Designing a nanobody against a Leptospira coiled-coil protein

The surface this nanobody covers is made of two helical stretches and their neighbouring loops, with aromatic and aliphatic side chains set among charged ones. It belongs to the myotonic dystrophy protein kinase coiled coil domain-containing protein of Leptospira, and the sequence may be just one domain of it. All structures here are computed, and each change in binding reflects how a prediction model rates the interface, not a measurement.

Target: MNRERRGYPHEFKIESVKRYLENGRRAKYTADELGIPESTLREWRDKYMTEIKKETSPVTVKQGKKEFESILKEKEKRIQQLEEEVQILKKSIGIFTKDSRQK

Starting nanobody: QVQLQESGGGLVQPGGSLRLSCAASGSTFSINYMGWYRQAPGKQREQVATIYANGSAKYADSVKGRFTISRDNAKNTVYLQMNSLKPEDTAVYYCNAFATLSDGDAVYSWGQGTQVTVSS

Folding the sequences together gives this model.
Amino acid sequence: MNRERRGYPHEFKIESVKRYLENGRRAKYTADELGIPESTLREWRDKYMTEIKKETSPVTVKQGKKEFESILKEKEKRIQQLEEEVQILKKSIGIFTKDSRQK
Amino acid sequence: QVQLQESGGGLVQPGGSLRLSCAASGSTFSINYMGWYRQAPGKQREQVATIYANGSAKYADSVKGRFTISRDNAKNTVYLQMNSLKPEDTAVYYCNAFATLSDGDAVYSWGQGTQVTVSS
Repeated sequence: MNRERRGYPHEFKIESVKRYLENGRRAKYTADELGIPESTLREWRDKYMTEIKKETSPVTVKQGKKEFESILKEKEKRIQQLEEEVQILKKSIGIFTKDSRQK
Repeated sequence: QVQLQESGGGLVQPGGSLRLSCAASGSTFSINYMGWYRQAPGKQREQVATIYANGSAKYADSVKGRFTISRDNAKNTVYLQMNSLKPEDTAVYYCNAFATLSDGDAVYSWGQGTQVTVSS
């Protein structure tokens, strides 16, 4: 019976195809290495190769870096705002303590 | 279910050696692969070494030439010989295994972890 078993986790299927690529696309060797039928590995290759290529795409990597940089910039801006608020509060406390403390 | 028992961790000086062991036990199963991952404080877990069903091995670049993974099929045990240890190797080392059970289902199993500390 040559069908997908429910016991194979999705992550294992993805890693199996990645291992196939690491082995230079040697389906028989990789299937033997992983202890699975060659036909099963070929099925996963055909099903998941596009997903794996998207994950390692230069466009996807650049997009993730751009998003991270944007988050950093926003956080830096927020830190700057908070620092300004702290300076305003420190100044206000100093004025208040001079007015209220006569000793 | 497949249970993993790790041993061999400890404190060692730079340049020293340790040997980690991981024994697999449980219901009837066959091992597709076994390996070691490690996690240092504040870092993501990383693959260290994997030994596959056909006996081939994969190593992280940072440990190639210093670490050797091996397997005793009679004991369902995998070993990690760690030589020329560096402070950067300090981490909790986790054994893992992917196994096919007698009913045909496949499972991942993870050990509890063993601390390896390399300090000058």

Numbering is sequential along each chain, not by an antibody scheme. At the start, the binder's CDR1 meets target Phe12, Leu34 and Gly35. CDR2 covers target Arg19, Glu22, Glu33 and Leu34, while CDR3 lies against target Tyr8, Pro9 and Phe12. Every substitution is in the binder, and each mutant is compared with the template, the best design so far.

1. Problem: What is the effect of asparagine in place of Tyr33 (CDR1), glycine in place of Tyr52 (CDR2) and threonine in place of Gly104 (CDR3)? Solution: The mutant is a poorer predicted binder and is dropped. In the template, Tyr33 rests on target Phe12 and Leu34, Tyr52 on target Arg19, Glu33 and Leu34, and Gly104 has no steady partner. The mutant cannot be placed reliably. Losing two rings may remove too much contact surface, but no single substitution can be blamed.

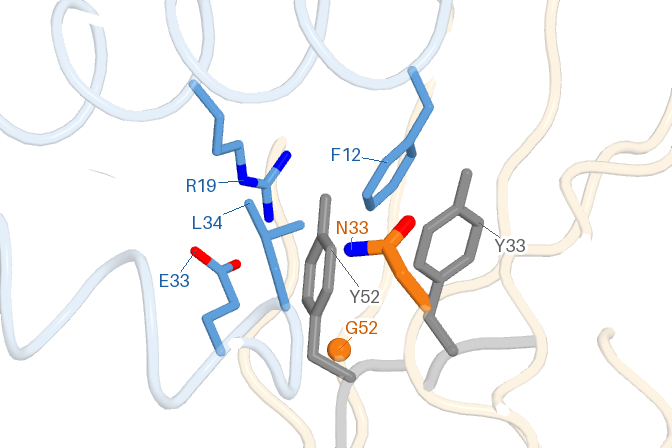
Glycine in place of Tyr52 and asparagine in place of Tyr33, with old side chains gray, new ones orange, and target Phe12, Arg19, Glu33 and Leu34 blue. The close-ups each come from a single predicted structure, whose polar contacts are dashed; the discussion ignores those that don't recur across predictions.

2. Problem: How does CDR3 fare with arginine in place of Gly104 and threonine in place of Tyr108? Solution: Predicted binding is about the same, so the template stays. Tyr108 covers target Pro9 and Phe12, whereas threonine only grazes Pro9. Arg104 brushes target Gly7, and binder Asp105 gains a salt bridge to target Arg5, which may offset the lost packing.

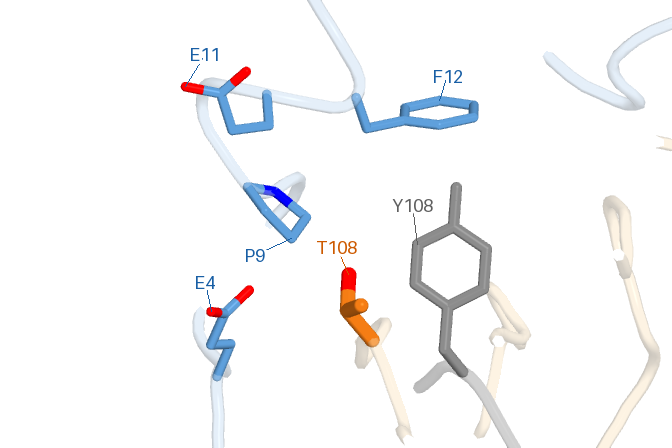
Threonine in place of Tyr108, with target Pro9, Glu11 and Phe12.

3. Problem: What about asparagine in place of Gly104, alone? Solution: The predicted effect is neutral, and the substitution is not kept. Asparagine skims target Arg6, Gly7 and Tyr8, where glycine has no steady contact. Binder Asn32 loses its hydrogen bond to the target's Gly35 backbone, and binder Phe98 leaves target Tyr8. Position 104 seems peripheral.

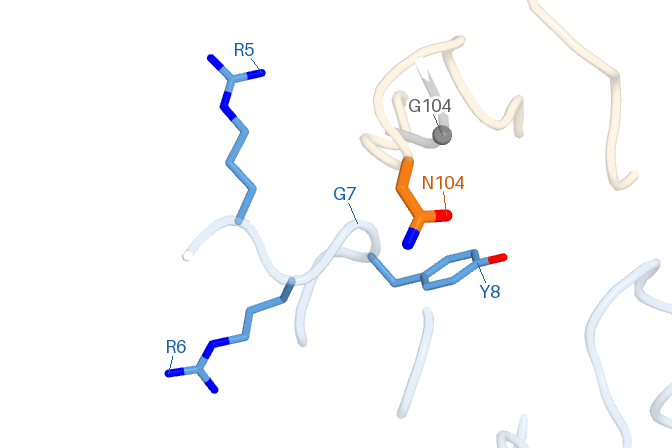
Asparagine in place of Gly104, with target Arg6, Gly7 and Tyr8.

4. Problem: What follows from aspartate in place of Ala57 (CDR2), leucine in place of Phe98 and serine in place of Tyr108 (both CDR3)? Solution: The prediction hardly moves, and the template stands. Leucine keeps the phenylalanine's contacts with target Pro9 and Phe12 but misses Tyr8. Ser108 just reaches target Pro9, and position 57, previously free, makes glancing contact with target Arg19. Apparently neither ring is essential here.

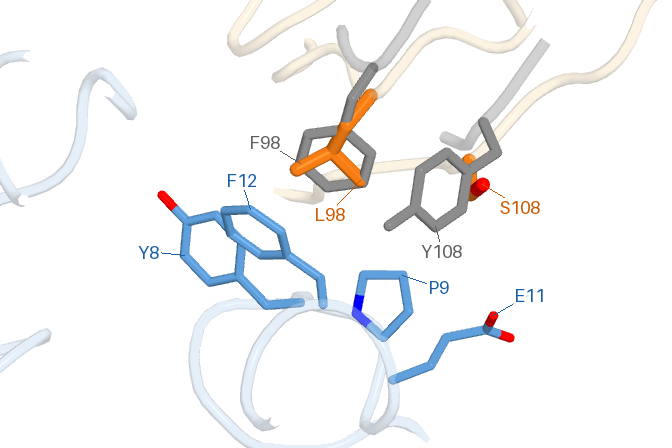
Leucine in place of Phe98 and serine in place of Tyr108, with target Tyr8, Pro9 and Phe12.

5. Problem: What happens with arginine in place of Ala53 (CDR2), methionine in place of Phe98 and glycine in place of Ala106 (CDR3)? Solution: This mutant is a far better predicted binder and becomes the template. Arg53 retains the backbone hydrogen bond to target Glu33 and adds contact with Gly35. Met98, like phenylalanine, lies against target Tyr8, Pro9 and Phe12. Position 106 trades contact with target Tyr8 for a backbone-to-backbone hydrogen bond with Gly7, and binder Thr100 now hydrogen-bonds to Tyr8. Removing the alanine's methyl group may let the two loops approach closely, though the three substitutions share the credit.

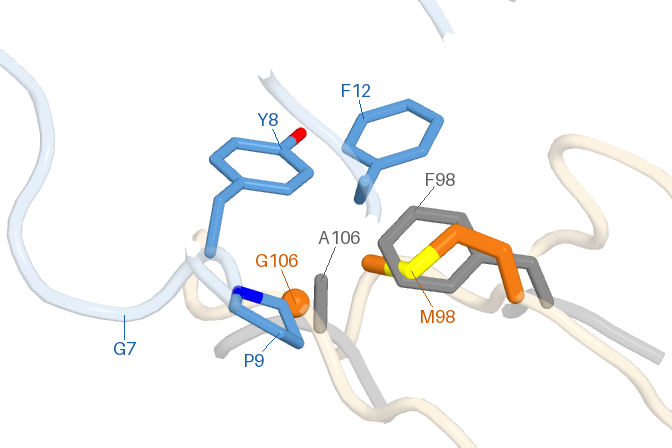
Methionine in place of Phe98 and glycine in place of Ala106, with target Gly7, Tyr8, Pro9 and Phe12.

6. Problem: How does CDR2 respond to valine in place of Asn54 and arginine in place of Lys58? Solution: The predicted effect is negative, so neither is kept. Like lysine, Arg58 forms a salt bridge with target Glu22 while sitting near the like-charged Arg19. Valine keeps the asparagine's contact with target Glu33 and adds Asp32. The contacts show no clear loss, although a nonpolar group may suit these acidic neighbours badly.

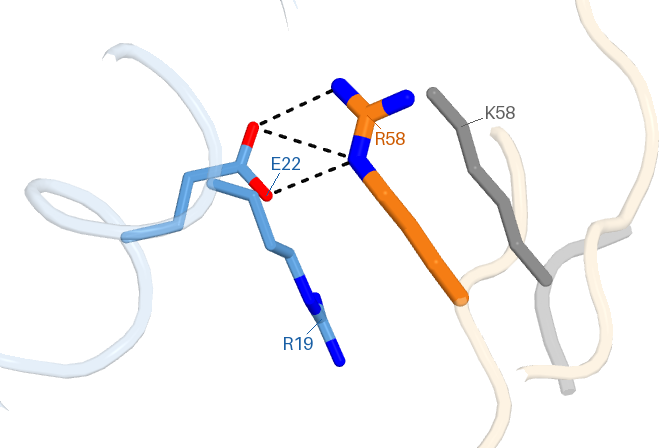
Arginine in place of Lys58, with target Arg19 and Glu22.

7. Problem: What does valine in place of Thr100 do in CDR3? Solution: It gives a much poorer predicted binder and is discarded. Valine has nearly threonine's shape but no hydroxyl, so the hydrogen bond to target Tyr8 gives way to faint contact with Tyr8 and Gly35. Binder Gly106 also loses its bond to target Gly7, and binder Met98 parts from target Pro9. This lone substitution suggests that the hydroxyl helps hold CDR3 in position.

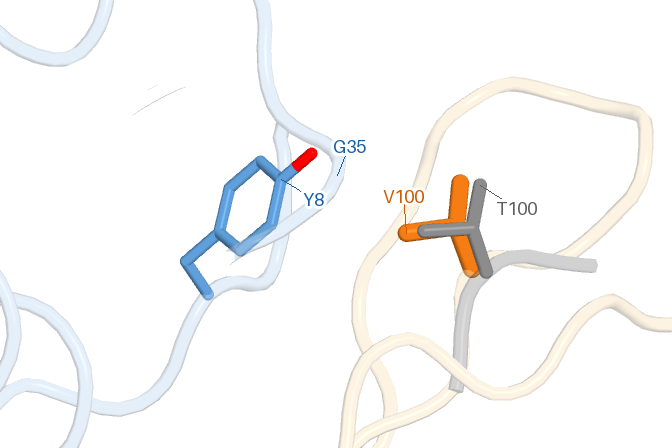
Valine in place of Thr100, with target Tyr8 and Gly35 and the old binder laid onto the new pose.

8. Problem: What comes of arginine in place of Tyr52 (CDR2) and tyrosine in place of Gly106 (CDR3)? Solution: The predicted effect is strongly negative, and the template is unchanged. Tyr52 lies against target Arg19, Glu33 and Leu34, and Gly106 bonds to the Gly7 backbone, but the mutant has no dependable binding arrangement. Arginine might repel target Arg19, or a ring at 106 might crowd the target's loop.

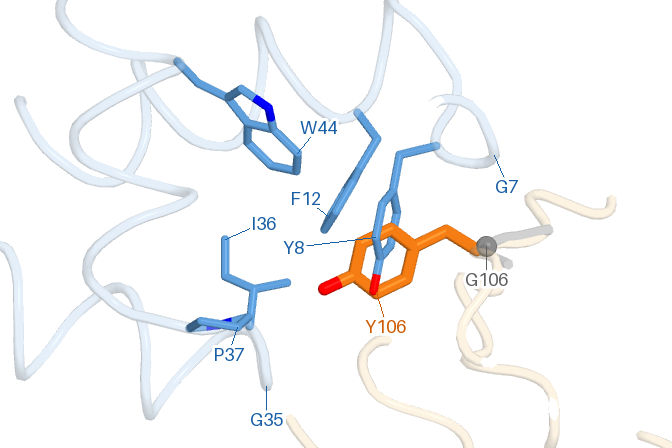
Tyrosine in place of Gly106, laid onto the earlier pose, with target Gly7, Tyr8, Phe12 and Trp44.

9. Problem: How does the binder take glutamine in place of Tyr33 (CDR1), serine in place of Thr100 and aspartate in place of Gly106 (CDR3)? Solution: Predicted binding is far poorer, and the mutant is set aside. The original residues engage target Phe12, Tyr8 and Gly7, respectively. The mutant's placement is too uncertain to show new contacts. Serine keeps a hydroxyl, so added bulk and charge at 106 is a plausible but unproven cause.

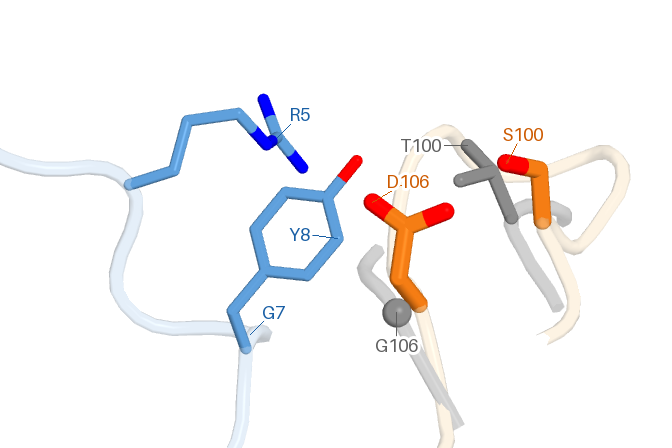
Aspartate in place of Gly106 and serine in place of Thr100, laid onto the earlier pose, with target Arg5, Gly7 and Tyr8.

10. Problem: What results from glycine in place of Asn32 (CDR1) and isoleucine in place of Met98 (CDR3)? Solution: The mutant is a far poorer predicted binder and is not kept. Asn32 hydrogen-bonds to the target backbone at Leu34 and Gly35, which glycine merely brushes. Isoleucine retains methionine's partners, target Tyr8, Pro9 and Phe12. The binder shifts, gaining contacts with target Glu4 and the Gly35 backbone but losing the bond from its Ser56 to target Glu33. The missing amide may matter most, though isoleucine's branching could contribute.

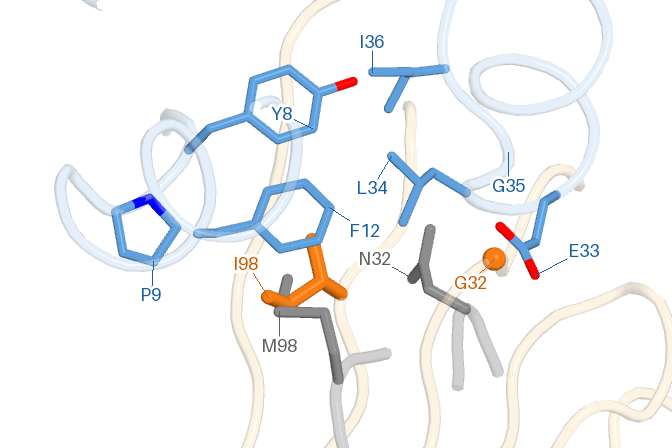
Isoleucine in place of Met98 and glycine in place of Asn32, with target Tyr8, Pro9, Phe12, Leu34 and Gly35.

11. Problem: What about tryptophan in place of Asn32 (CDR1) and phenylalanine in place of Asn54 (CDR2)? Solution: The predicted effect is sharply negative, so the template remains. Trp32 leans on target Leu34 and Gly35 without the asparagine's hydrogen bonds. Phe54 spreads beyond target Glu33 to Tyr29 and Asp32. The binder moves, and its Arg53 and Ser56 find new hydrogen bonds to the target's Asp32 backbone and Arg19. Broader contact seems not to replace the fit of the small amides.

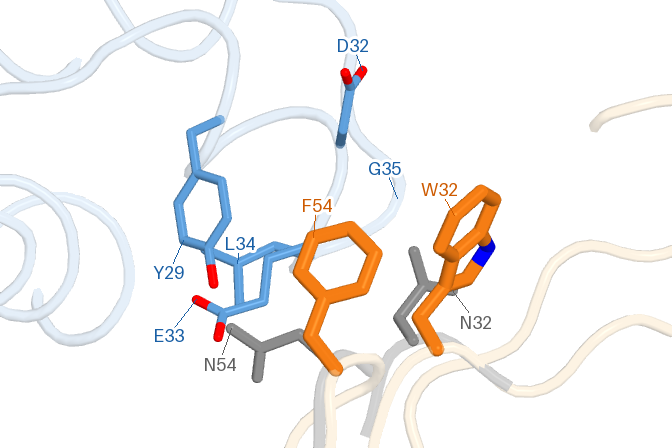
Tryptophan in place of Asn32 and phenylalanine in place of Asn54, with target Tyr29, Glu33, Leu34 and Gly35 and the old binder laid onto the new pose.

12. Problem: What is the effect of lysine in place of Arg53 (CDR2) and tyrosine in place of Met98 (CDR3)? Solution: A much poorer predicted binder results, and both are dropped. Arg53 meets target Glu33 and Gly35, and Met98 meets Tyr8, Pro9 and Phe12, but the mutant cannot be docked with confidence. Lysine preserves the charge and phenylalanine fits at 98 in the starting design, so the cause is unclear; tyrosine's hydroxyl may lack room.

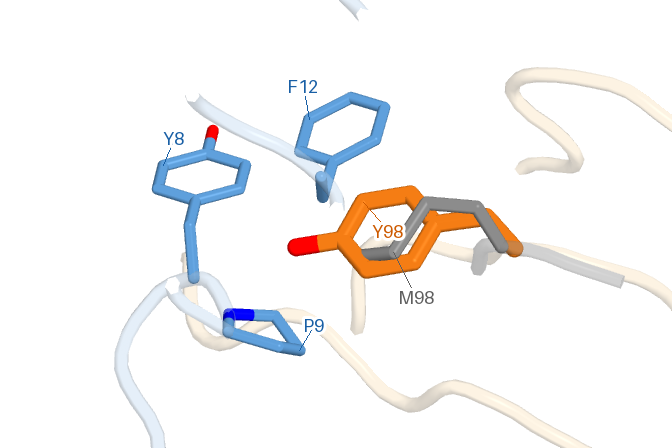
Tyrosine in place of Met98, with target Tyr8, Pro9 and Phe12.

13. Problem: How does valine in place of Ala99 affect CDR3? Solution: The predicted effect is positive, and this mutant is the new template. Neither residue touches the target steadily, so direct contacts do not explain the gain. The branched side chain may stabilize the base of the loop.

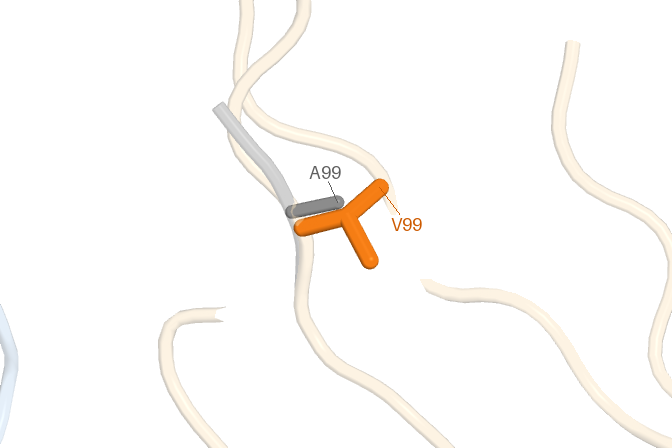
Valine in place of Ala99, with no target residue close enough to draw.

14. Problem: What does glutamate in place of Ser56 do in CDR2? Solution: It makes a far poorer predicted binder and is discarded. The serine's hydrogen bond to target Glu33 is exchanged for a salt bridge with Arg19. The binder shifts, and its Tyr52 loses target Arg19, Glu33 and Leu34, despite new contacts from its Asn32 and Arg53. A longer, acidic side chain beside target Glu33 probably displaces the loop, costing more than the salt bridge returns.

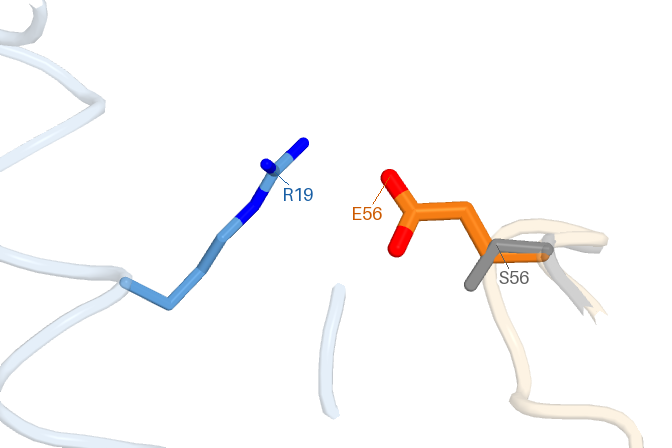
Glutamate in place of Ser56, with target Arg19 and the old binder laid onto the new pose.

15. Problem: What follows from alanine in place of Tyr33 (CDR1) and asparagine in place of Asp105 (CDR3)? Solution: The mutant is a better predicted binder and takes over as template. Alanine gives up the tyrosine's contact with target Phe12 and its hydrogen bond to Glu15, only grazing Leu34. Asn105 turns simple contact with target Gly7 into a hydrogen bond to its backbone, which an amide can donate and a carboxylate cannot. Binder Asn32 now reaches target Phe12, and binder Asn54 gains a backbone bond to target Glu33, although binder Met98 loses target Tyr8 and binder Tyr108 loses a bond to target Phe12. The interface may settle more closely, but either substitution could be responsible.

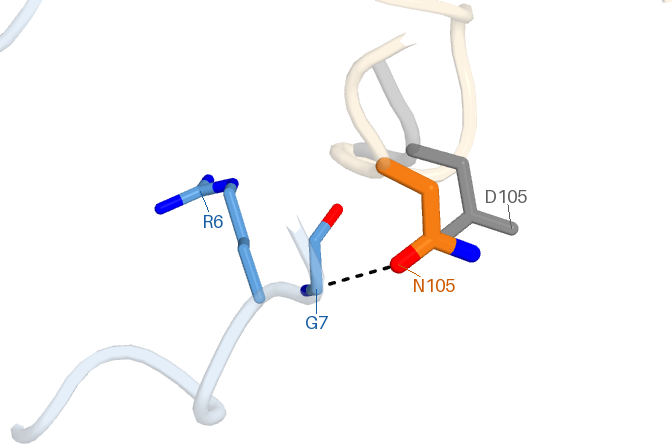
Asparagine in place of Asp105, with target Arg6 and Gly7.

16. Problem: What happens with serine in place of Thr28 (CDR1) and threonine in place of Val107 (CDR3)? Solution: The predicted effect is negligible, and neither is carried forward. Position 28 has no steady partner either way, and both residues at 107 only skim target Pro9 and Phe12. Such marginal sites seem to tolerate conservative changes.

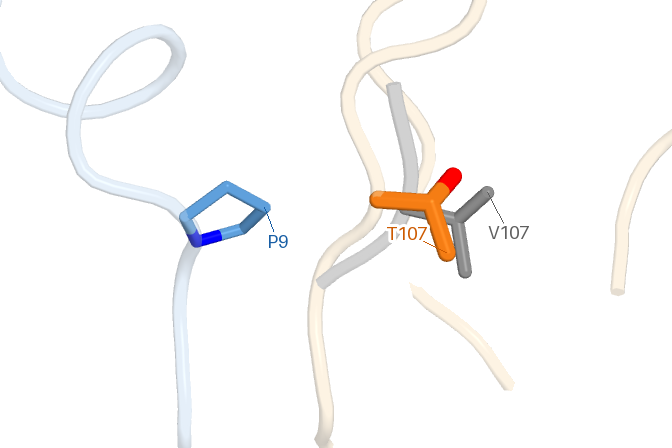
Threonine in place of Val107, with target Pro9.

17. Problem: How does CDR2 fare with isoleucine in place of Tyr52 and glycine in place of Arg53? Solution: Predicted binding is much poorer, so the template stays. Of the tyrosine's partners, target Arg19, Glu33 and Leu34, isoleucine keeps only Glu33. Gly53 preserves the backbone bond to target Glu33 but loses arginine's contact with Leu34. Binder Ser56 loses its hydrogen bond too, while binder Lys58 trades packing against target Glu22 for a bond to Asn23. The smaller pair probably leaves this helix poorly covered.

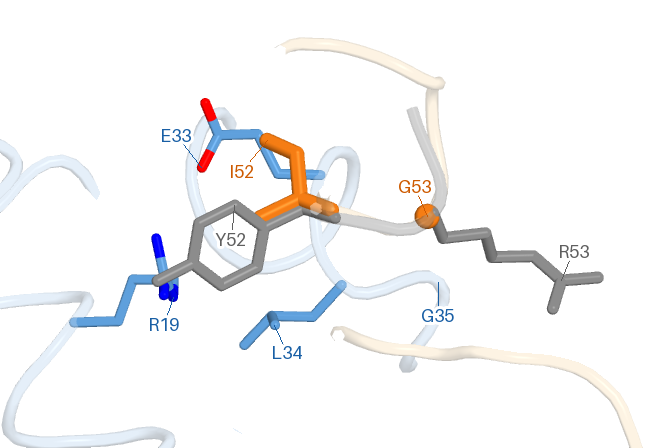
Isoleucine in place of Tyr52 and glycine in place of Arg53, with target Arg19, Glu33 and Leu34.

The best design overall is mutant 15, a far better predicted binder than the start, with a confidently modelled interface. It carries the substitutions Ala33, Arg53, Met98, Val99, Asn105 and Gly106.

Final nanobody: QVQLQESGGGLVQPGGSLRLSCAASGSTFSINAMGWYRQAPGKQREQVATIYRNGSAKYADSVKGRFTISRDNAKNTVYLQMNSLKPEDTAVYYCNAMVTLSDGNGVYSWGQGTQVTVSS

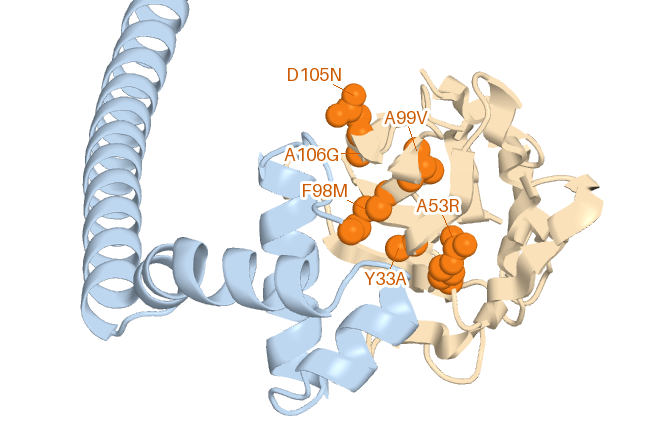
The final complex, with the target pale blue, the binder pale orange and side chains that differ from the start as orange spheres.

The predictions favor a binder that hydrogen-bonds to the target's exposed backbone in two places. At target Gly7, they favor an amide at binder position 105 and glycine at 106. At target Glu33 and Leu34, they favor the amide of binder Asn32 and the backbone of binder Arg53 and Asn54, supported by the small hydroxyl side chain of Ser56. Binder Tyr52 supplies a broad ring across target Arg19, Glu33 and Leu34, and binder Lys58 a positive charge for target Glu22.

Around target Pro9 and Phe12, the predictions favor nonpolar cover from binder Met98 and Tyr108, although the ring at 108 appears dispensable in early mutants. They also favor threonine over valine at binder position 100, valine over alanine at 99, and accept alanine at 33. The clearest things to avoid are valine at 100 and glutamate at 56, each tested alone. Every mutant that replaces Asn32, Tyr52, Asn54 or Gly106 is also a poorer predicted binder, though always with other substitutions alongside.